# A nanobody against a DUF1659 domain from Thermotogota

How does a binder grip a surface where charged side chains, exposed backbone and hydrophobic groups lie side by side? This site on a DUF1659 domain-containing protein from Thermotogota is built largely of strands and loops, and a partner must cover its greasy parts without stranding the polar ones. The binder is a 121-residue nanobody. All structures and changes in binding described here come from computation, and none has been measured.

Target: MGLNDPVNVDLTQKVAVLILDTGVLKNEKPVLKRIRFPVLSTATNQQVYDAAYALAEYTEYSVYDIEIQNMDSLDPID

Starting nanobody: QVQLQESGGGLVQAGGSLRLSCAASGRTDSIHYMGWFRQAPGKEREFVAAILWRDGRTNYADSVKGRFTISRDNAKNTVYLQMNSLKPEDTAVYYCAALGFRNPGGEWQYWGQGTQVTVSS

Predicted structure:
């Protein structure tokens, strides 16, 4: 296995990032907090969005943004 | 986009009161904060007050705490600034501004044209 070998995407991790506004402004900008939580790699964008909002309901903060981080490994094809 | 229209500025004696209004139009469902800034001649623009649109939490500059009150009417997409116990130092052009969701820089994106407030001694 080496340079120029064909590869597969072998591992997929999906992390939802809930970005919350604390309600405080510093230097005229919102002070934000980020909560990262792993989700199933097969989770849809809508499922992640709904889960993030459901989590936010148990905080005193408002949702500012929701992001998805995907992390994959590249593995040579046998 | 969001358009902002201020009203309510004018001339008032020191110790008096004035109420500013700012109506938002366009894509108002994207608004996260609405607020007020002011700029006196020869000075930098300064923050006055802001309201977190959906839950009503407020932020004030120290110089106006206890004298100014920001409020909202979500049905009218309007924010108000009640200014009491006015001082000559409050003389400035007052700008309505809005900050939208998903703004990576956290900067205020939308601005009105301003309304003059003049406080005479």
């Amino acid at each position: 296995m080496g340079l120029n070998d064909p590869v597969n995407v072998d591992l997929t991790q999906k992390v939802a990032v809930l970005i919350l506004d604390t309600g405080v402004l510093k230097n005229e900008k919102p002070v934000l907090k980020r909560i990262r939580f792993p989700v199933l790699s097969t989770a849809t964008n809508q499922q992640v969005y709904d889960a993030a909002y459901a989590l936010a309901e148990y905080t005193e903060y408002s949702v500012y943004d929701i992001e998805i981080q995907n992390m994959d490994s590249l593995d040579p094809i046998d | 986009q969001v358009q902002l229209q201020e009203s309510g500025g004018g001339l008032v004696q020191a110790g008096g009161s004035l109420r500013l209004s700012c109506a938002a139009s366009g894509r108002t469902d994207s608004i996260h904060y609405m607020g007020w800034f002011r700029q006196a001649p020869g000075k930098e623009r300064e923050f006055v007050a802001a309201i977190l649109w959906r839950d009503g939490r407020t932020n004030y500059a120290d110089s106006v705490k206890g004298r100014f009150t920001i409020s909202r009417d979500n049905a009218k997409n309007t924010v108000y600034l009640q200014m009491n116990s006015l001082k000559p130092e409050d003389t400035a052009v007052y700008y309505c501004a809005a900050l939208g969701f998903r703004n990576p820089g956290g900067e205020w994106q939308y601005w009105g044209q301003g309304t003059q407030v003049t406080v005479s001694s």

Numbering runs sequentially along each chain, with no antibody scheme applied. At the start, CDR1 meets the target's Asp21, while CDR2 hydrogen bonds to Ser62 and to backbone at Thr22, Gly23, Leu25 and Glu60. CDR3 spans the target from Glu28, Lys29 and Pro30 to Tyr64 and Asp65. Each variant is made from, and compared with, the best design so far.

## Asn59Val/Phe101His

This variant ranks about level with the start and is set aside. In CDR2, Val59 still packs on the target's Leu25 but cannot make the asparagine's hydrogen bonds to the Gly23 and Leu25 backbone, and nearby Arg57 loses its bond to Thr22. In CDR3, His101 only grazes the target's Tyr64, where phenylalanine packed. The contacts do not explain why these losses cost so little.

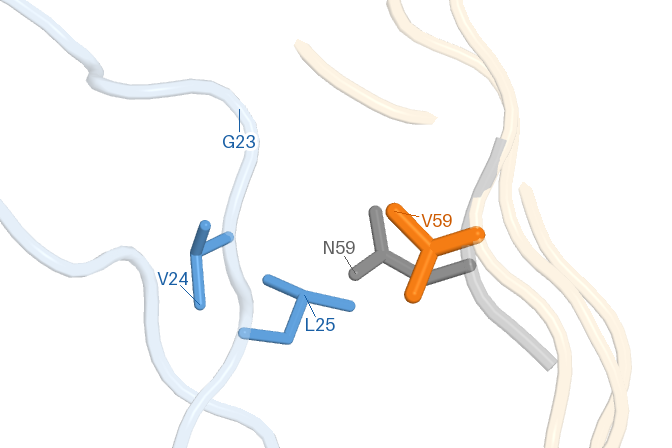
Asn59Val beside target Gly23, Val24 and Leu25, with the old side chain gray, the new one orange and target residues blue. Only one of the repeated predictions is pictured each time, with dashes for its possible hydrogen bonds; only those that persist from model to model count as bonds in the text.

## Tyr33Leu/Gly106Val

The pair ranks worse, and no reliable binding pose emerges. Tyr33 in CDR1 had hydrogen bonded to the target's Asp21 and packed against Asp21, Leu25 and Pro30, whereas Gly106 in CDR3 made only glancing contact. Leucine lacks both the hydroxyl and the broad ring, a plausible cause, though the valine may contribute.

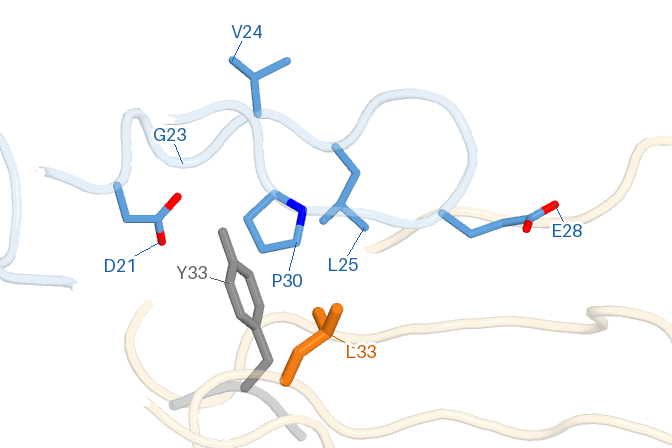
Tyr33Leu with target Asp21, Leu25, Pro30 and their neighbours.

## His32Asn/Gly100Pro

Together these changes are expected to enhance affinity, and both are carried forward. Asn32 in CDR1 keeps the hydrogen bond to the target's Asp21 while giving up the histidine's packing on Asp21 and Tyr64. Pro100, like the glycine, hardly meets Tyr64, but the binder's Arg102 gains a hydrogen bond from its backbone to that tyrosine. Proline may steady CDR3 in a useful shape, although neither change is tested alone.

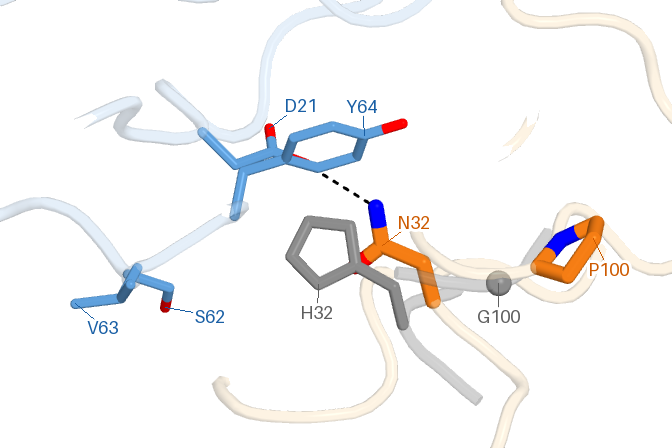
His32Asn and Gly100Pro near target Asp21 and Tyr64.

## Arg57Thr/Asn103Gly

The modelled interface deteriorates. Thr57 in CDR2 packs on the target's Gly23 but no longer reaches the Thr22 and Glu60 backbone, as arginine did. Gly103 in CDR3 preserves the main-chain bond to Tyr64. Elsewhere, the binder's Asp55 lets go of Ser62, and Gly105 and Glu107 both let go of Lys29, suggesting that a shorter anchor, a more flexible loop or both loosen the fit.

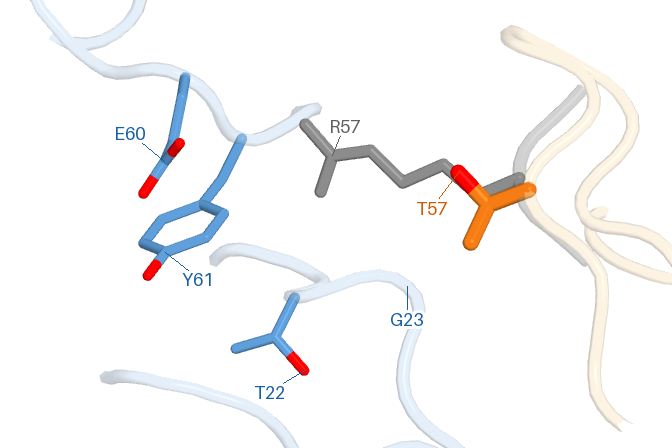
Arg57Thr near target Thr22, Gly23 and Glu60.

## Leu99Ser/Gly105Asp

Predicted affinity falls sharply, and the complex cannot be modelled with confidence. In CDR3, Leu99 had packed on the target's Pro30, and the Gly105 backbone had bonded to Lys29. Serine offers little hydrophobic surface, and aspartate may restrict a loop that relies on glycine's freedom. Either could be responsible.

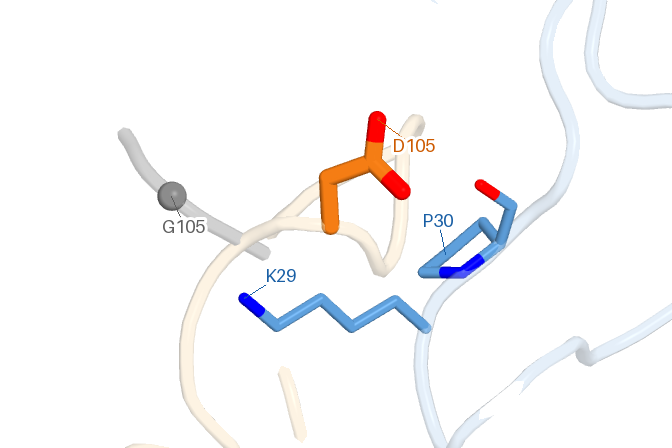
Gly105Asp near target Lys29 and Pro30, with the variant laid onto the earlier design's pose.

## Tyr33Met/Phe101Met

Replacing both rings with methionine is expected to reduce affinity. Met33 retains packing on the target's Leu25 but loses Asp21 and Pro30, and Met101 merely brushes Tyr53, Val63 and Tyr64. The binder's Leu52 picks up Gly23, and Arg102 rearranges its bonding to Tyr64, evidently without making up the difference. Since the earlier variant lacking Phe101 held its rank, Tyr33 is the likelier loss.

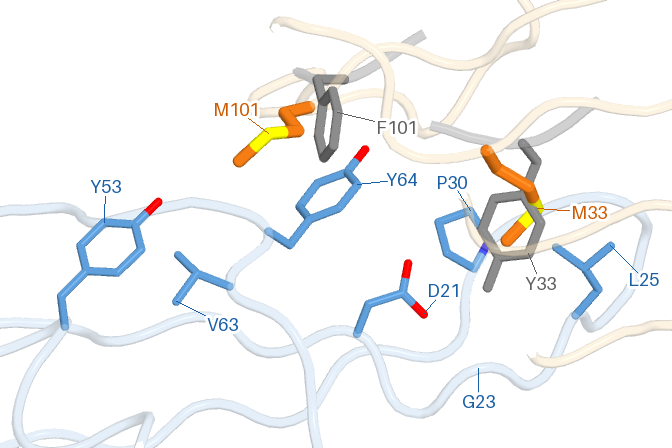
Tyr33Met and Phe101Met with target Asp21, Leu25, Pro30, Tyr64 and nearby residues.

## Arg57Lys

With this single change the modelled interface improves, giving a new best design so far. Lys57 gives up the bond to the target's Thr22 backbone, keeps the one to Glu60 and adds packing on Gly23. Threonine also touched Gly23 but missed Glu60, so lysine's advantage may be a slim chain long enough to do both.

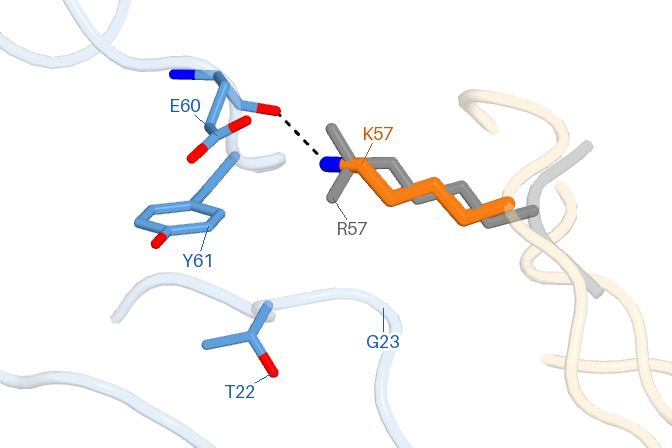
Arg57Lys beside target Thr22, Gly23, Glu60 and Tyr61.

## Asn59Phe/Trp108His

This variant ranks far worse and yields no trustworthy pose. Asn59 had bonded to the target's Gly23 and Leu25 backbone while packing on Val24 and Leu25, and Trp108 in CDR3 had bonded to the Glu28 backbone. Phenylalanine may be too bulky for the first spot, and histidine too short for the second.

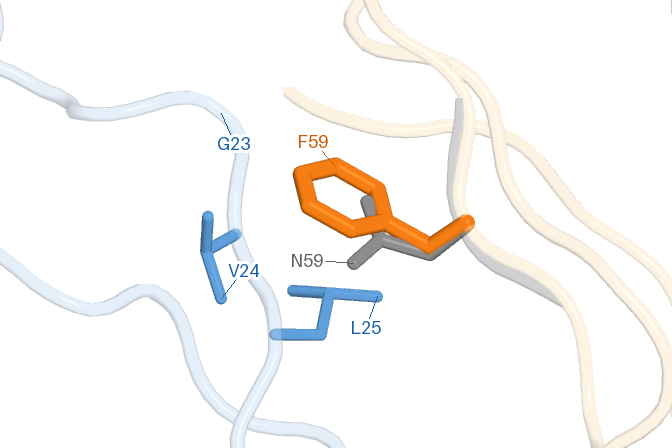
Asn59Phe near target Gly23, Val24 and Leu25, with the variant superposed on the earlier design's pose.

## Gly105Ala

One added methyl group is expected to reduce affinity. Ala105 keeps the backbone hydrogen bond to the target's Lys29, so the contacts offer no explanation. Glycine can adopt backbone angles that are costly for other residues, and CDR3 may need one here.

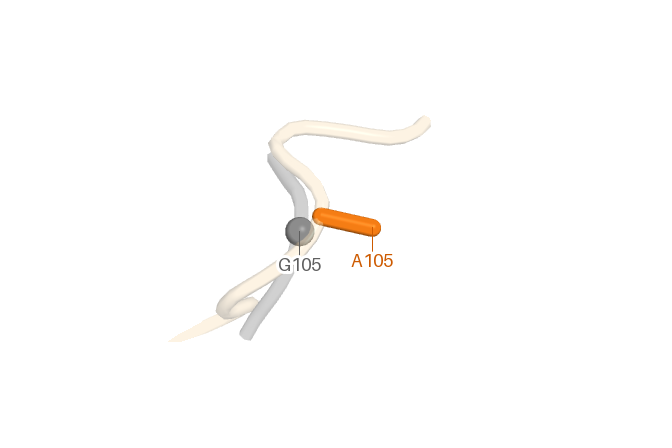
Gly105Ala, with no target residue close enough to be drawn.

## Asn32Ser/Leu99Tyr

The ranking hardly moves, and neither change is kept. Ser32 loses the hydrogen bond to the target's Asp21, Tyr99 packs on Pro30 as leucine did, and the binder's Gly105 loses its bond to Lys29. Position 99 seems to have room for a ring, and the bond from position 32 may be dispensable, unless a gain masks its loss.

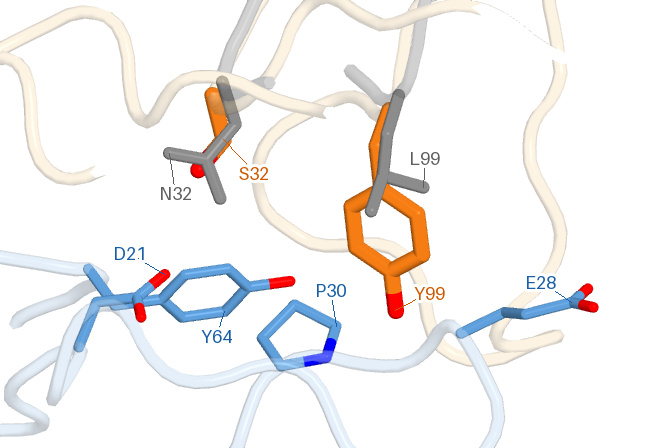
Asn32Ser and Leu99Tyr with target Asp21, Glu28, Pro30 and Tyr64.

## Asn32His/Tyr33Arg

Here the modelled interface deteriorates. His32 recovers its original packing and the binder's Leu99 gains contact with Tyr64, while Arg33 forms a salt bridge with the target's Asp21 and still touches Leu25. But the tyrosine's packing on Asp21 and Pro30 is gone, and in CDR2 Arg54, Lys57 and Asn59 lose contacts to Val63, Gly23 and Leu25 respectively. Charge pairing seems a poor substitute for the ring, though the return to histidine could also count.

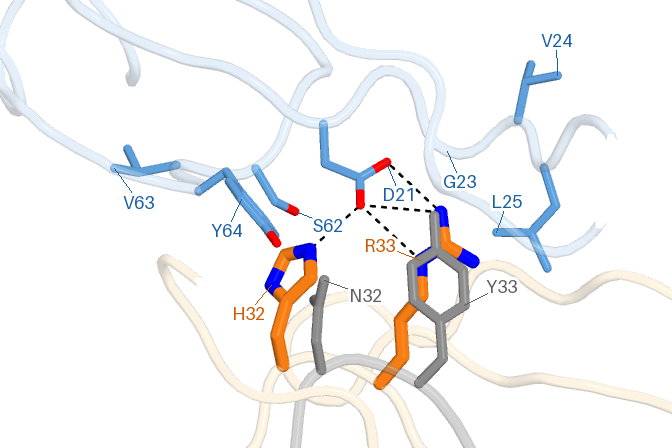
Tyr33Arg and Asn32His near target Asp21, Leu25 and Tyr64.

## Asn103Ser/Gly106Leu

The variant ranks better and becomes the best design so far. Ser103 only skims the target's Tyr64, as asparagine did in the parent. Leu106, however, packs on Lys29, Pro30 and Leu32, where glycine scarcely met the target. The binder's Arg102 loses some packing on Asp65. The new hydrophobic contact is the likeliest source of the gain, though serine may share in it.

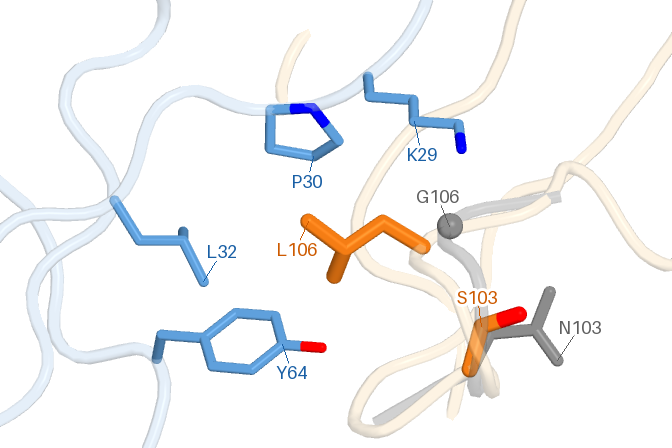
Gly106Leu and Asn103Ser with target Lys29, Pro30, Leu32 and Tyr64.

## Glu107Ser

Predicted affinity is essentially unchanged, so the glutamate stays. Glu107 in CDR3 forms a salt bridge with the target's Lys29, whereas serine makes no lasting contact. Such ion pairs often gain little over their separate interactions with water, which may be the case here.

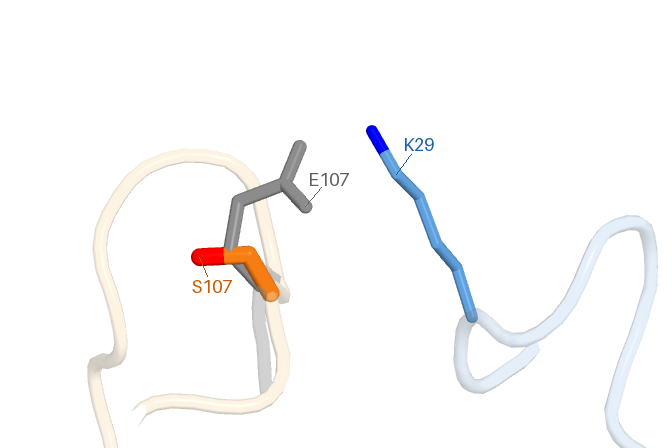
Glu107Ser beside target Lys29.

## Gln109Ala

This change ranks about the same and is not adopted. Neither side chain at this CDR3 position holds a contact with the target. The binder's Arg54 gains a hydrogen bond to the target's Tyr53, with no evident benefit.

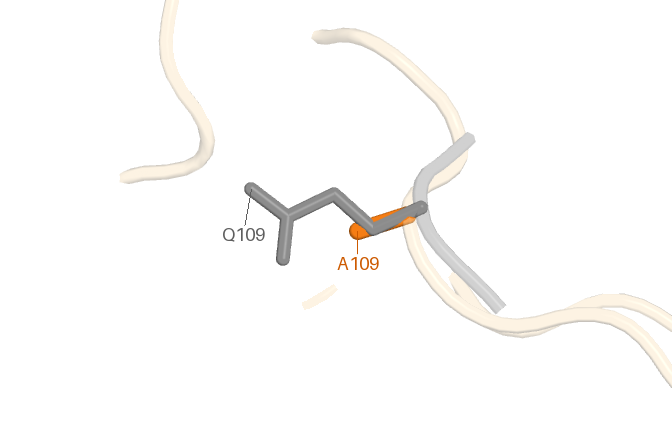
Gln109Ala, with no target residue near enough to appear.

## Leu106Val

Shortening this side chain is expected to reduce affinity greatly. Val106 still packs on the target's Lys29 and Pro30 but falls short of Leu32. As the only change, it shows that the leucine matters to the prediction. Reach is the likely reason, although valine's branching next to the backbone could also strain the loop.

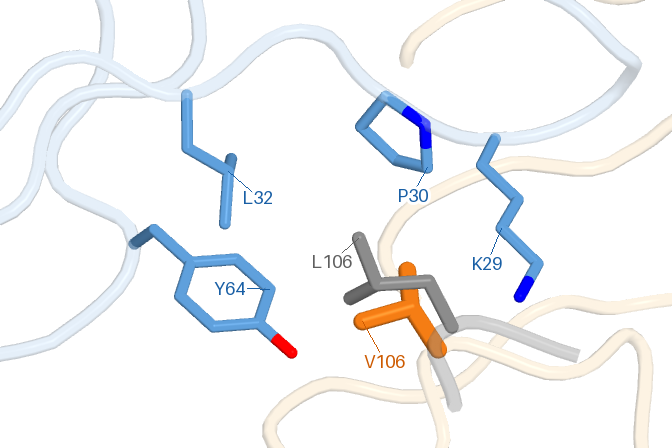
Leu106Val with target Lys29, Pro30, Leu32 and Tyr64.

## Asn59Met/Gly105Gln

The modelled interface deteriorates markedly. Met59 packs on the target's Gly23 and Leu25 but loses the backbone hydrogen bonds and the Val24 contact. Gln105 keeps the main-chain bond to Lys29, as alanine did. Alanine alone was already unfavourable there, so losing the glycine probably accounts for part of the drop.

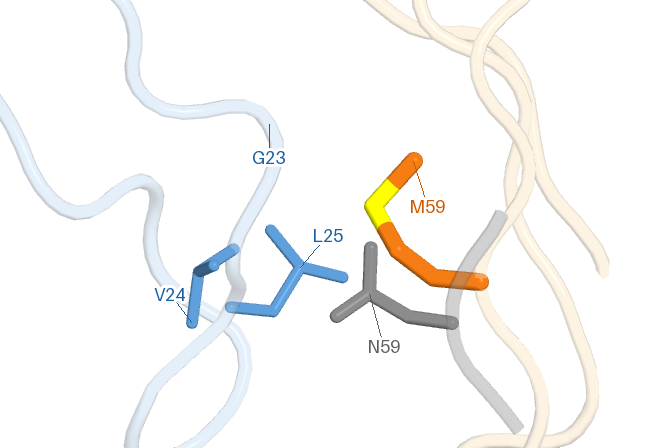
Asn59Met against target Gly23, Val24 and Leu25.

## Glu107Ser/Gln109Ala

Combined, these changes leave the ranking much where it was, and neither is retained. The salt bridge to the target's Lys29 disappears again, and position 109 remains out of steady contact. This agrees with the two single changes.

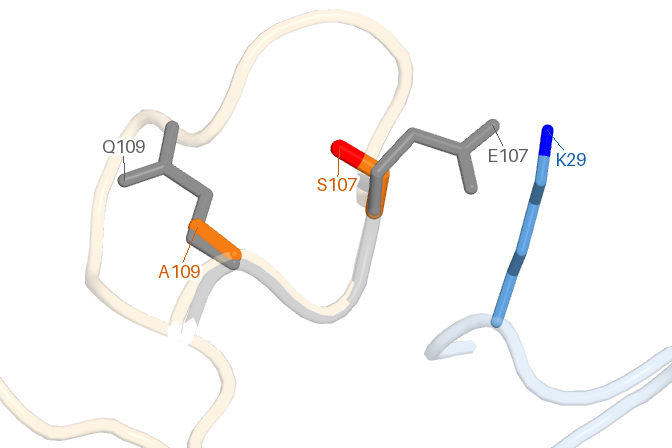
Glu107Ser and Gln109Ala, shown with target Lys29.

## Asn59Leu/Trp108Lys

A large loss of affinity is predicted, with no dependable pose. Leucine cannot make Asn59's bonds to the target's Gly23 and Leu25 backbone. Lysine could in principle donate to the Glu28 backbone as Trp108 did, but it lacks the rigid ring. Both variants that replace Trp108 also change Asn59, so the effects cannot be separated.

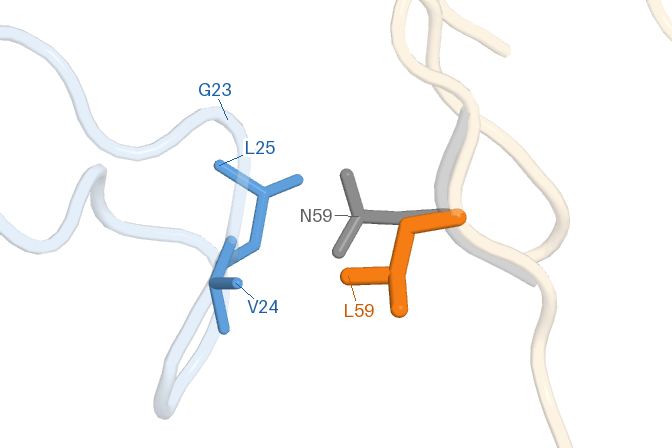
Asn59Leu near target Gly23, Val24 and Leu25, with the variant overlaid on the earlier design's pose.

## What this target wants from a binder

The best design overall carries His32Asn/Arg57Lys/Gly100Pro/Asn103Ser/Gly106Leu. It ranks far better than the start, and its interface is predicted with moderate confidence.

Final nanobody: QVQLQESGGGLVQAGGSLRLSCAASGRTDSINYMGWFRQAPGKEREFVAAILWRDGKTNYADSVKGRFTISRDNAKNTVYLQMNSLKPEDTAVYYCAALPFRSPGLEWQYWGQGTQVTVSS

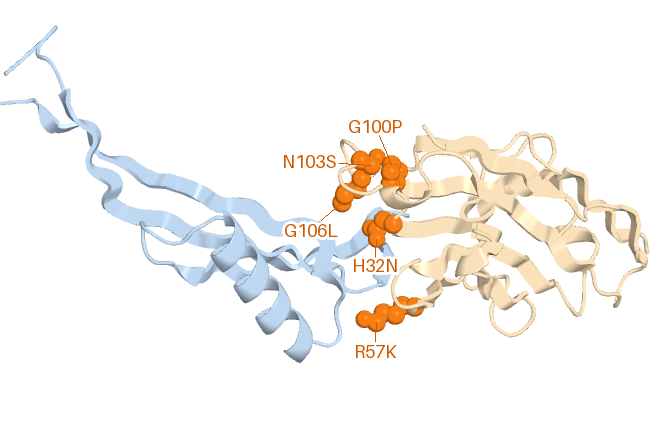
The final complex, target pale blue and binder pale orange, with side chains that differ from the start as orange spheres.

The predictions favour hydrophobic cover around the target's Leu25, Pro30 and Leu32. The binder's Leu106 reaches Leu32, and position 99 meets Pro30 with leucine or, apparently, tyrosine. Tyr33 joins packing to a hydrogen bond with Asp21, and every variant replacing it ranks worse, though each carries a second change. Framework Phe37 and Phe47 pack around Glu28 and Leu25 but are untested.

For the exposed target backbone, the models favour donors of suitable length. Lysine at binder position 57 is the clearest case. Asn59 and Trp108 are worth keeping on weaker evidence, since one variant with Val59 holds its rank. In CDR3, glycine is preferred at 105, and Pro100 is favoured at least in company with Asn32. Phe101 and Arg102 hold the target's Tyr64 and Asp65, although the phenylalanine may be replaceable, while Glu107 and Gln109 appear to matter little.

The predictions argue against shortening Leu106 to valine, adding a side chain at 105, putting bulky hydrophobic residues at 59, or trading the Tyr33 ring for a salt bridge.